Engineer: A leucine on a loop of the target, a SpoVG family protein from Candidatus Saccharibacteria, puts a hydrophobic patch among the polar and charged side chains of this site. We begin with a 76-residue minibinder.

Target sequence: MTVSEVNITPVKPTDGLVAFANCVIDGQLYVGSLGVHQLLNGTGYRITYPTKRIGSRQLNYFHPVTKEAGKLIEQAVVAKCIELFERSDEQYDRHSKTTHTRT

Starting binder: QEEEEEVRSKLSESNWLQLLLFVNYKRRKYRGAKGLSISLYYDDIQDIVQIILTADGQEYKYLTDPDDDFDGFFQQ

Predicted starting complex, target first:
Amino acid sequence: MTVSEVNITPVKPTDGLVAFANCVIDGQLYVGSLGVHQLLNGTGYRITYPTKRIGSRQLNYFHPVTKEAGKLIEQAVVAKCIELFERSDEQYDRHSKTTHTRT
Amino acid sequence: QEEEEEVRSKLSESNWLQLLLFVNYKRRKYRGAKGLSISLYYDDIQDIVQIILTADGQEYKYLTDPDDDFDGFFQQ
């Protein structure tokens, strides 16, 4: 499975949501409205698939059906997020990289 | 119901209690909101816990790794 044409649209951070993403699967299927979230502890990014609430359940409009597929999509989206945010951070990171590196 | 039990099974007892405190805090914060609902969901493909809050036609998602330490996440 190939993930391509990853596009990240940053948003004003709200409760961990920092961006939306879209991409193309196998050059054939556009998937969009992926949420990009910081975890509650603030270390790293994870993605959500768009959901609809039906009764007491959350149902995805679409989702990967294997861990391998889910991992490939998430890795591609997160890698692009890091590239965009670290590029900005790198431009200032020359003076601040000692104080907010992780842990 | 079954979704909540799955989330609990992925968390340490300490993290489960912190998650319940977070849920109670959000329920109080949004008291009176139209359509207030809080759902817990474990995504086994991504290995992530989602807390999904719906209030006044808006949806908020909070994500946490089940293996993270939840202490201190829920500052008021």

Analyst: That leucine is the target's Leu40. Every structure here is computed, and each change in binding is a prediction of interface quality, with nothing measured. Substitutions are always in the binder, and each trial is compared with the reference, the best design so far.

Engineer: What does p.Gln75Asn do, near the binder's C terminus?

Analyst: Predicted affinity is essentially unchanged. Neither amide makes a steady contact with the target, so shortening the side chain has little to act on. The starting design remains the reference.

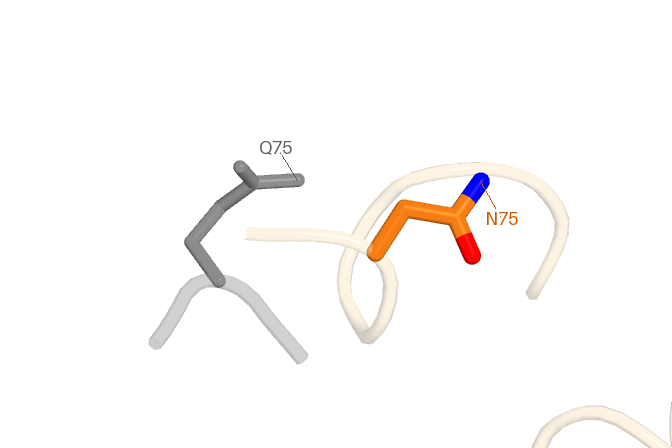
The p.Gln75Asn site, with the old binder overlaid on the new pose and no target residue near enough to draw; close-ups show old side chains gray, new ones orange and target residues blue. Each close-up shows one of several predicted models, with close polar atoms joined by dashes; only those that persist from model to model count as bonds in the text.

Engineer: And p.Gln46Trp, in the loop before the second strand?

Analyst: It is expected to reduce affinity. Gln46 lies against the target's Tyr49 and hydrogen bonds to its Glu74 and Ile47 backbone, while the binder's main chain bonds to target Arg46. With tryptophan, no reliable pose emerges. A bulky ring probably cannot reproduce the amide's polar fit.

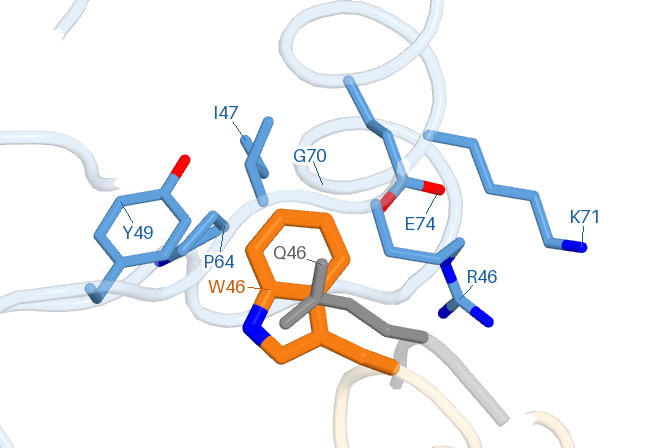
Close-up of p.Gln46Trp with target residues including Arg46, Ile47, Tyr49 and Glu74.

Engineer: What about p.Asp47Tyr, p.Ile52Gln, p.Lys61Val and p.Phe74Trp together?

Analyst: Predicted affinity decreases sharply, and the binder's placement becomes uncertain. In the reference, Lys61 on the third strand rests on the target's Thr48 and hydrogen bonds to its Thr51 and Tyr49 backbone, a reach valine lacks. Ile52 meets target Gln58, Phe74 covers target Leu40, and Asp47 grazes target Arg46. Any of the substitutions could contribute.

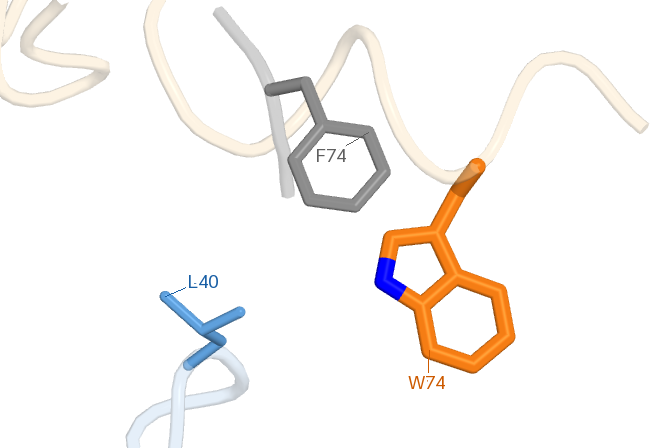
Close-up of p.Phe74Trp with target Leu40, the variant overlaid on the earlier pose.

Engineer: How does p.Tyr60Arg fare, on the third strand?

Analyst: The modelled interface improves, making this the reference. Tyrosine only brushes the target's Asp15, whereas arginine forms a salt bridge with it. A long, positive side chain seems well matched to that acidic loop residue. The binder's Glu2 also gains a salt bridge to target Arg57.

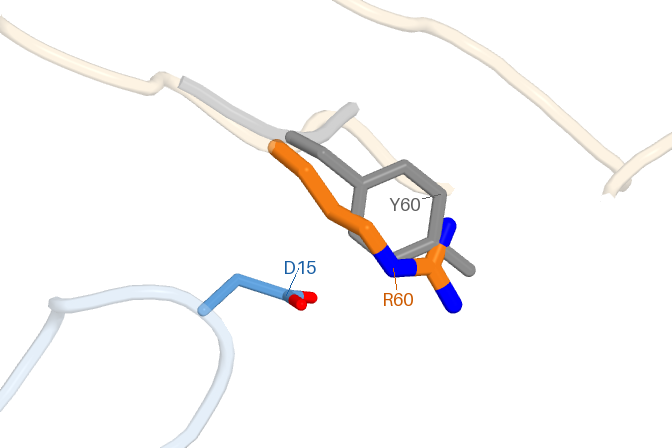
Close-up of p.Tyr60Arg with target Asp15.

Engineer: Suppose we pair p.Tyr41Gln with p.Gln46Asn.

Analyst: The predicted effect is negative. Asn46 keeps the main-chain bond to the target's Arg46 but loses contact with its Ile47 backbone and Tyr49, plausibly because it is a carbon shorter. Binder position 41 gives up a faint contact with target Asn60. Other contacts shift too, so length is only a possible explanation.

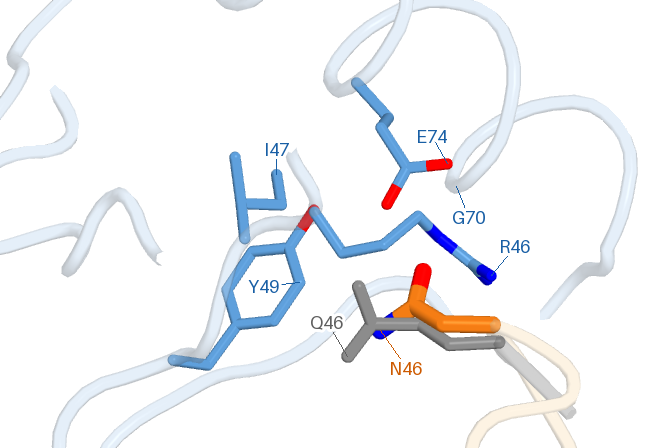
Close-up of p.Gln46Asn with target residues including Arg46, Ile47 and Tyr49.

Engineer: Take p.Phe22Tyr, p.Lys26Ser, p.Ile45Thr and p.Ile51Ala as a set.

Analyst: They are predicted to diminish binding greatly, leaving no dependable pose. The reference nestles Ile45 against the target's Pro64, Thr66 and Lys67, and Phe22, from the second helix, against its Leu40. Both become more polar, which may weaken that packing. Lys26 and Ile51 only skim target Asp15 and Leu40, respectively, though shrinking them could also matter.

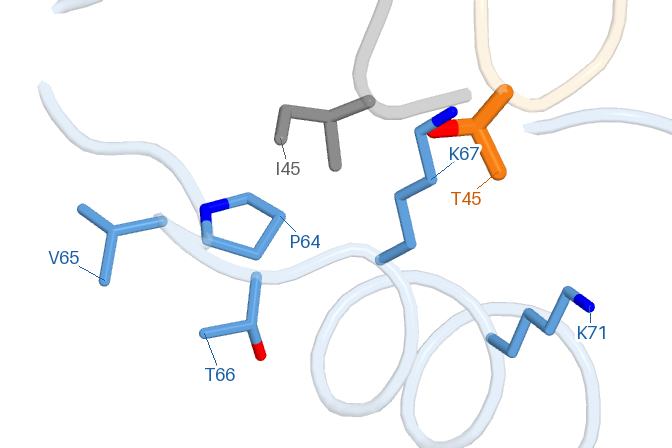
Close-up of p.Ile45Thr with target residues including Pro64, Thr66 and Lys67, overlaid on the earlier pose.

Engineer: What comes of p.Glu2Ser, p.Glu3Gln, p.Tyr62Arg and p.Phe70Leu?

Analyst: The modelled interface deteriorates severely, with no trustworthy placement. The first helix loses Glu2 and Glu3, the acidic side chains meeting the target's Arg57. Tyr62 hydrogen bonds to target Asp15 and lies against target Leu40, a dual role arginine may fill poorly. Phe70 has no lasting target contact in the reference. Their separate effects are unknown.

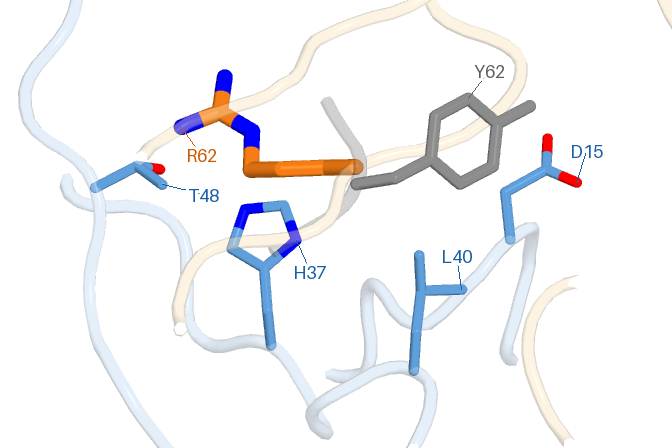
Close-up of p.Tyr62Arg with target Asp15, His37, Leu40 and Thr48, overlaid on the earlier pose.

Engineer: And p.Gln46Gly by itself?

Analyst: A large decrease in affinity is predicted, and the pose is uncertain. Glycine removes the side chain that reaches the target's Ile47 backbone and Tyr49, and may loosen the binder's loop. Taken with tryptophan and asparagine, this suggests the site suits glutamine's particular length and polarity.

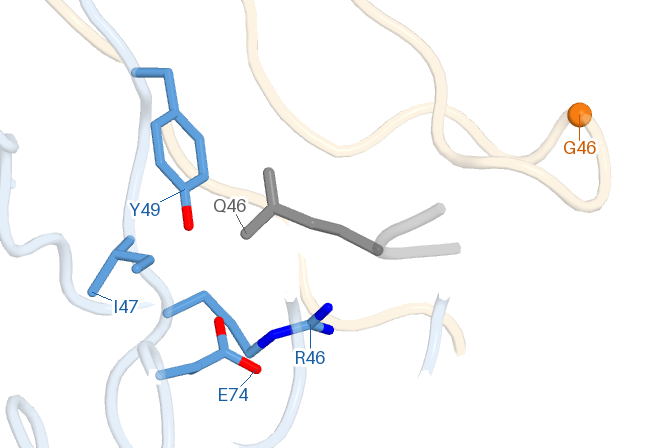
Close-up of p.Gln46Gly with target Arg46, Ile47, Tyr49 and Glu74, overlaid on the earlier pose.

Engineer: What happens with p.Asp44Pro and p.Asp69Pro, both in loops?

Analyst: The predicted effect is strongly negative, and no convincing complex emerges. Asp44 merely grazes the target's Lys67 and Asp69 has no steady partner, so lost contacts don't explain it. Proline restricts the backbone and might reshape either loop.

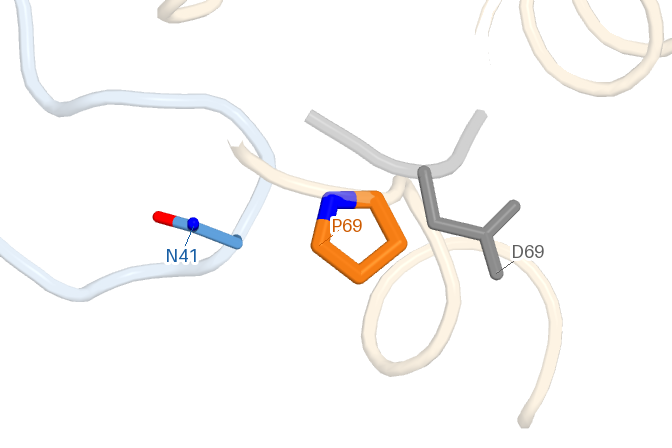
Close-up of p.Asp69Pro with target Asn41.

Engineer: Consider p.Gln1Ile, p.Glu2Tyr, p.Ile45Val and p.Tyr62Arg.

Analyst: That set is expected to reduce affinity substantially, again without a settled pose. Gln1 has no steady contact, but Glu2's salt bridge to the target's Arg57 becomes impossible, and valine offers less surface to the target patch around Pro64. Arg62 has now appeared in two heavily weakened designs, which casts suspicion on it without isolating it.

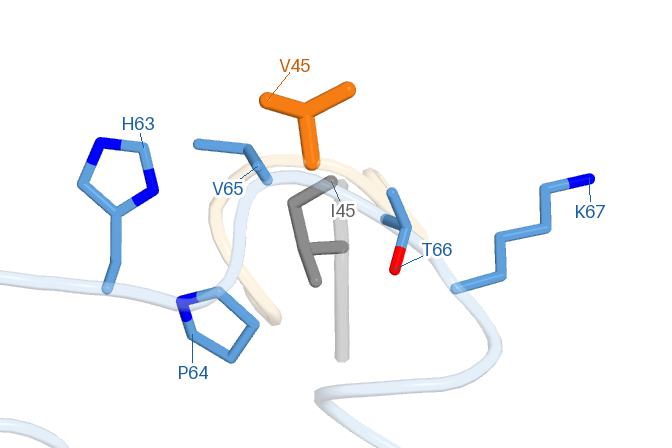
Close-up of p.Ile45Val with target residues including Pro64, Thr66 and Lys67.

Engineer: How about p.Asp68Val, p.Asp69Pro, p.Phe74Lys and p.Gln75Asn, all in the tail?

Analyst: Together they are predicted to boost binding, and all enter the reference. Where Asp68 brushes the target's Leu39 and Asn41, Val68 settles against Asn41 and bonds to it through the main chain. The binder's Thr64, Asp65 and Phe70 also engage Asn41, while Pro69, Lys74 and Asn75 touch that target loop lightly. The tail seems to fit better overall, though no single substitution can take credit. Pro69 is evidently tolerated here, and the Glu2 salt bridge is dispensable, since it disappears.

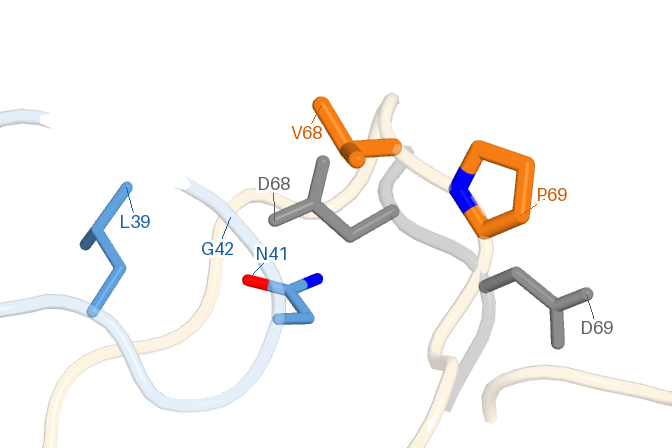
Close-up of p.Asp68Val and p.Asp69Pro with target Leu39, Asn41 and Gly42.

Engineer: What does p.Arg60Leu do?

Analyst: Predicted affinity decreases. The salt bridge to the target's Asp15 gives way to glancing contact with its Thr14 and Asp15. Both leucine and tyrosine trail arginine, which points to charge pairing as this position's contribution.

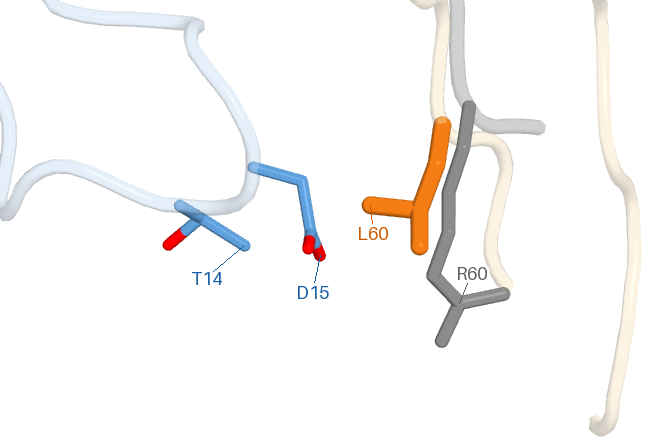
Close-up of p.Arg60Leu with target Thr14 and Asp15.

Engineer: And p.Phe70Leu alone, in the tail?

Analyst: It is expected to enhance affinity and joins the reference. Phe70 rests on the target's Asn41, while Leu70 reaches its Leu40 as well. Binder Thr64 also meets Leu40, and binder Asp65 forms a salt bridge with target Arg46, although hydrogen bonds to Asn41 are lost. The smaller, branched side chain may let the tail fit around Leu40. Its earlier appearance in an unfavorable group was a poor guide to its effect here.

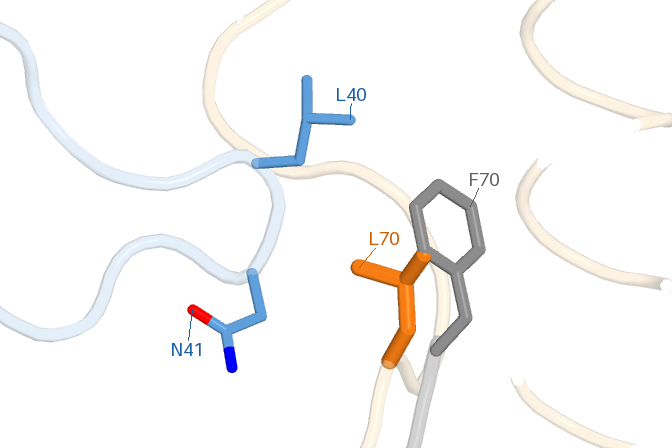
Close-up of p.Phe70Leu with target Leu40 and Asn41.

Engineer: Where does p.Lys61Tyr take us?

Analyst: The modelled interface deteriorates markedly. Tyrosine still hydrogen bonds to the target's Thr51 and leans on its His37. Gone, however, are the main-chain bond to His37, the packing against target Thr48 and the bond to the target's Tyr49 backbone. A rigid ring seems to fit this space less well than slender, flexible lysine.

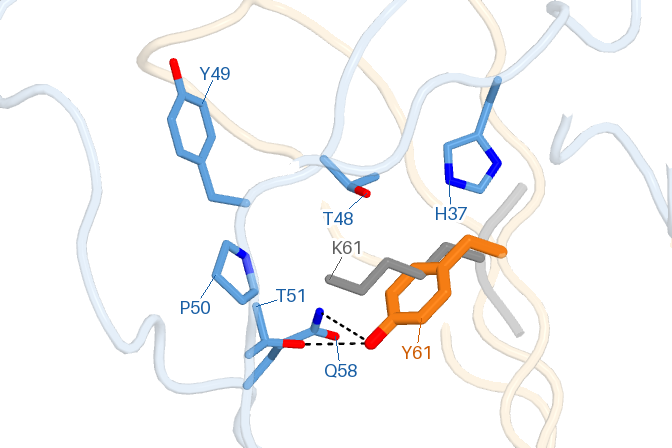
Close-up of p.Lys61Tyr with target residues including His37, Thr48, Tyr49 and Thr51.

Engineer: What about p.Ile48Gln with p.Glu59Tyr, on the second and third strands?

Analyst: The pair is predicted to diminish binding steeply. Gln48 keeps contact with the target's Arg46 and adds a hydrogen bond to its Ile47 backbone, while Tyr59 turns a light touch on target Gln58 into packing. Elsewhere, binder Ile45 leaves target Pro64 and binder Leu70 leaves target Asn41. The contacts don't clearly account for so large a drop, but they show that local gains can accompany a poorer prediction.

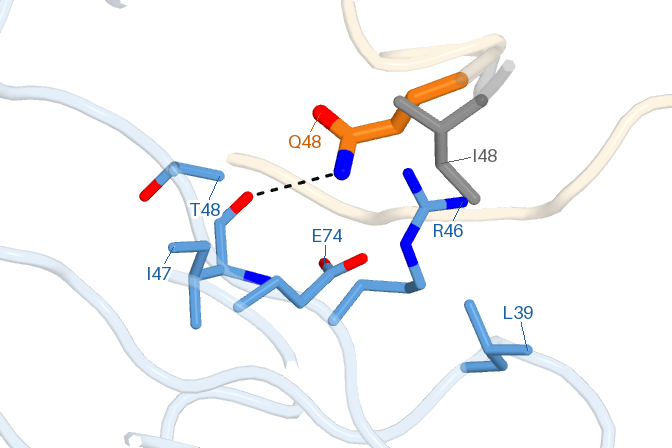
Close-up of p.Ile48Gln with target residues including Arg46, Ile47 and Thr48.

Engineer: And p.Ile48Leu with p.Thr64Val?

Analyst: Predicted affinity increases, so both carry forward into the reference. Leu48 lies along the target's Arg46 and Val64 against its Leu40, the same partners as before. Valine swaps threonine's hydroxyl for a methyl, which should suit a leucine neighbor, though either substitution could be responsible. Binder Asp65 gains contact with target Leu39, and Lys61's bond to the target's Tyr49 backbone drops out, so that bond seems optional.

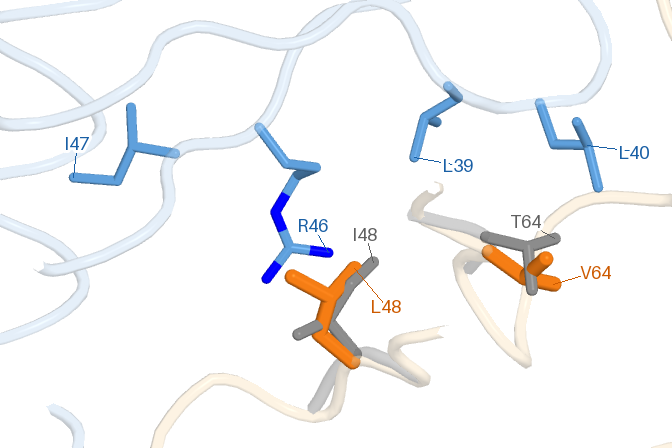
Close-up of p.Thr64Val and p.Ile48Leu with target Leu39, Leu40, Arg46 and Ile47.

Engineer: How do p.Glu13Lys, p.Ser39Glu, p.Asp44Pro and p.Glu59Pro fare together?

Analyst: Their predicted effect is negative. Glu59 pairs with the target's Arg53 and hydrogen bonds to its Gln58; proline does neither and suits a strand poorly. Glu39 forms its own salt bridge to Arg53, apparently without making up the deficit. Binder position 13 stays clear of the target, and position 44 still skims target Lys67. The binder also loses Gln46's contact with target Tyr49 and Asp65's salt bridge, so the cause may be shared.

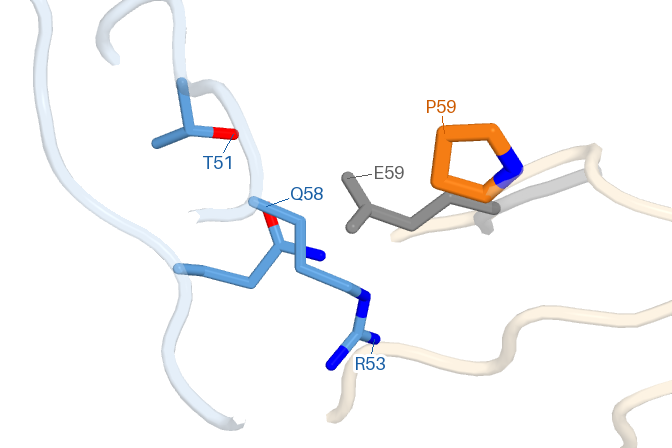
Close-up of p.Glu59Pro with target Thr51, Arg53 and Gln58.

Engineer: What of p.Gln58Glu, on the binder's third strand?

Analyst: It is expected to reduce affinity. Neither side chain holds a steady target contact, so direct interactions don't explain it. Binder Glu59 and Lys61 lose hydrogen bonds to the target's Gln58 and His37, respectively, while new contacts form at its Lys67. The added charge may shift the binder indirectly.

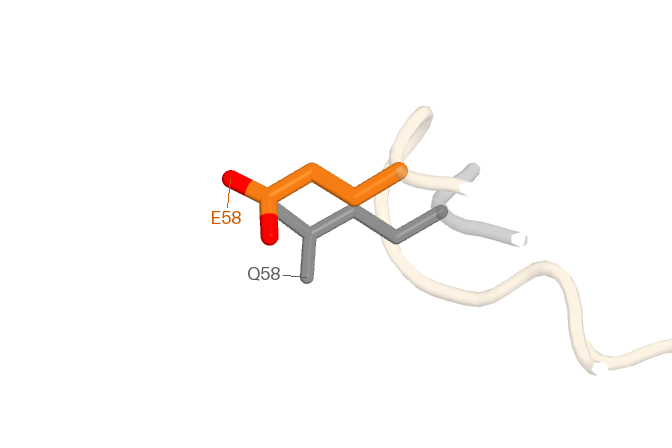
Close-up of p.Gln58Glu, with no target residue near enough to draw.

Engineer: And p.Thr54Ile with p.Lys61Leu?

Analyst: The modelled interface deteriorates. On the second strand, Ile54 trades threonine's hydrogen bond to the target's Arg53 for packing. Leu61 rests on the target's His37 and Thr48 but loses the bonds to His37 and Thr51. Binder Lys26 also loses its salt bridge to target Asp15. Nonpolar contact seems a poor replacement here, though the substitutions cannot be separated.

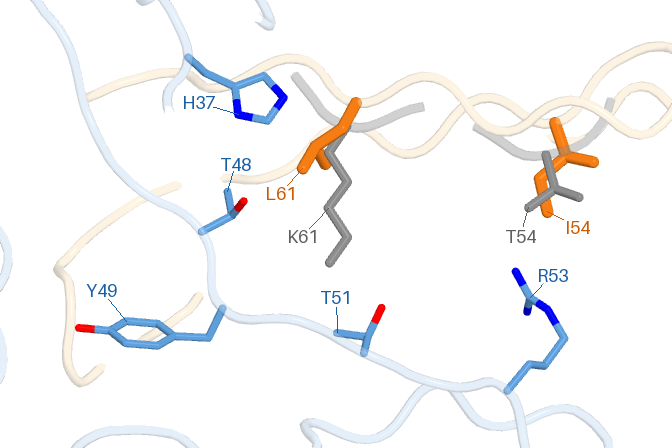
Close-up of p.Lys61Leu and p.Thr54Ile with target residues including His37, Thr48, Thr51 and Arg53.

Engineer: Which design is best overall?

Analyst: The reference formed by adding p.Ile48Leu and p.Thr64Val. It also carries p.Tyr60Arg, p.Asp68Val, p.Asp69Pro, p.Phe70Leu, p.Phe74Lys and p.Gln75Asn. Its interface is confidently modelled, and its predicted binding is far better than the starting design's.

Final binder: QEEEEEVRSKLSESNWLQLLLFVNYKRRKYRGAKGLSISLYYDDIQDLVQIILTADGQERKYLVDPDVPLDGFKNQ

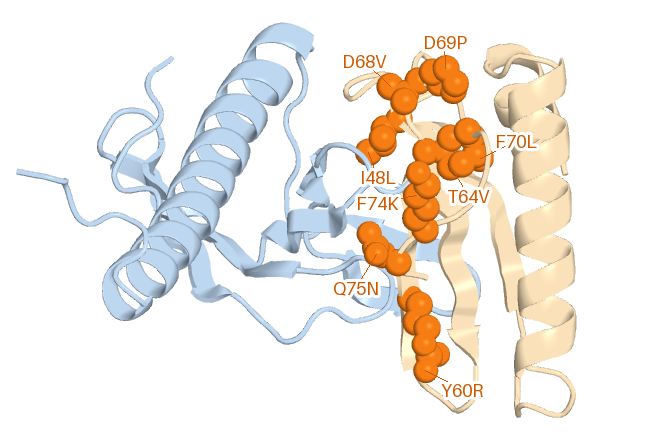
The whole final complex, with the target pale blue, the binder pale orange and side chains that differ from the start as orange spheres.

Engineer: So what does this target want from a binder?

Analyst: The predictions favor nonpolar side chains around the target's Leu40, supplied by binder Phe22, Val64, Leu70 and Phe73, with Val68 against neighboring target Asn41. Binder Leu63 pairs its backbone with Leu40 and packs against target His37, Arg46 and Thr48. Binder Ile45 covers the target's Pro64 patch, and binder Leu48 lies along its Arg46.

Around that packing, they favor matched polar partners: binder Arg60, Lys26 and Tyr62 for target Asp15; binder Glu59 and Thr54 for target Arg53; and binder Asp65 for target Arg46. Single substitutions give the firmest support to the binder's Gln46, Arg60, Lys61 and Leu70, while the other preferences rest on contacts or grouped changes.

In the binder, the predictions argue against a bulky or shortened residue at 46, an uncharged one at 60, an aromatic ring at 61 and glutamate at 58. More tentatively, they disfavor arginine at 62, proline at 59, and trading the hydrogen bonds at 54 and 61 for nonpolar packing.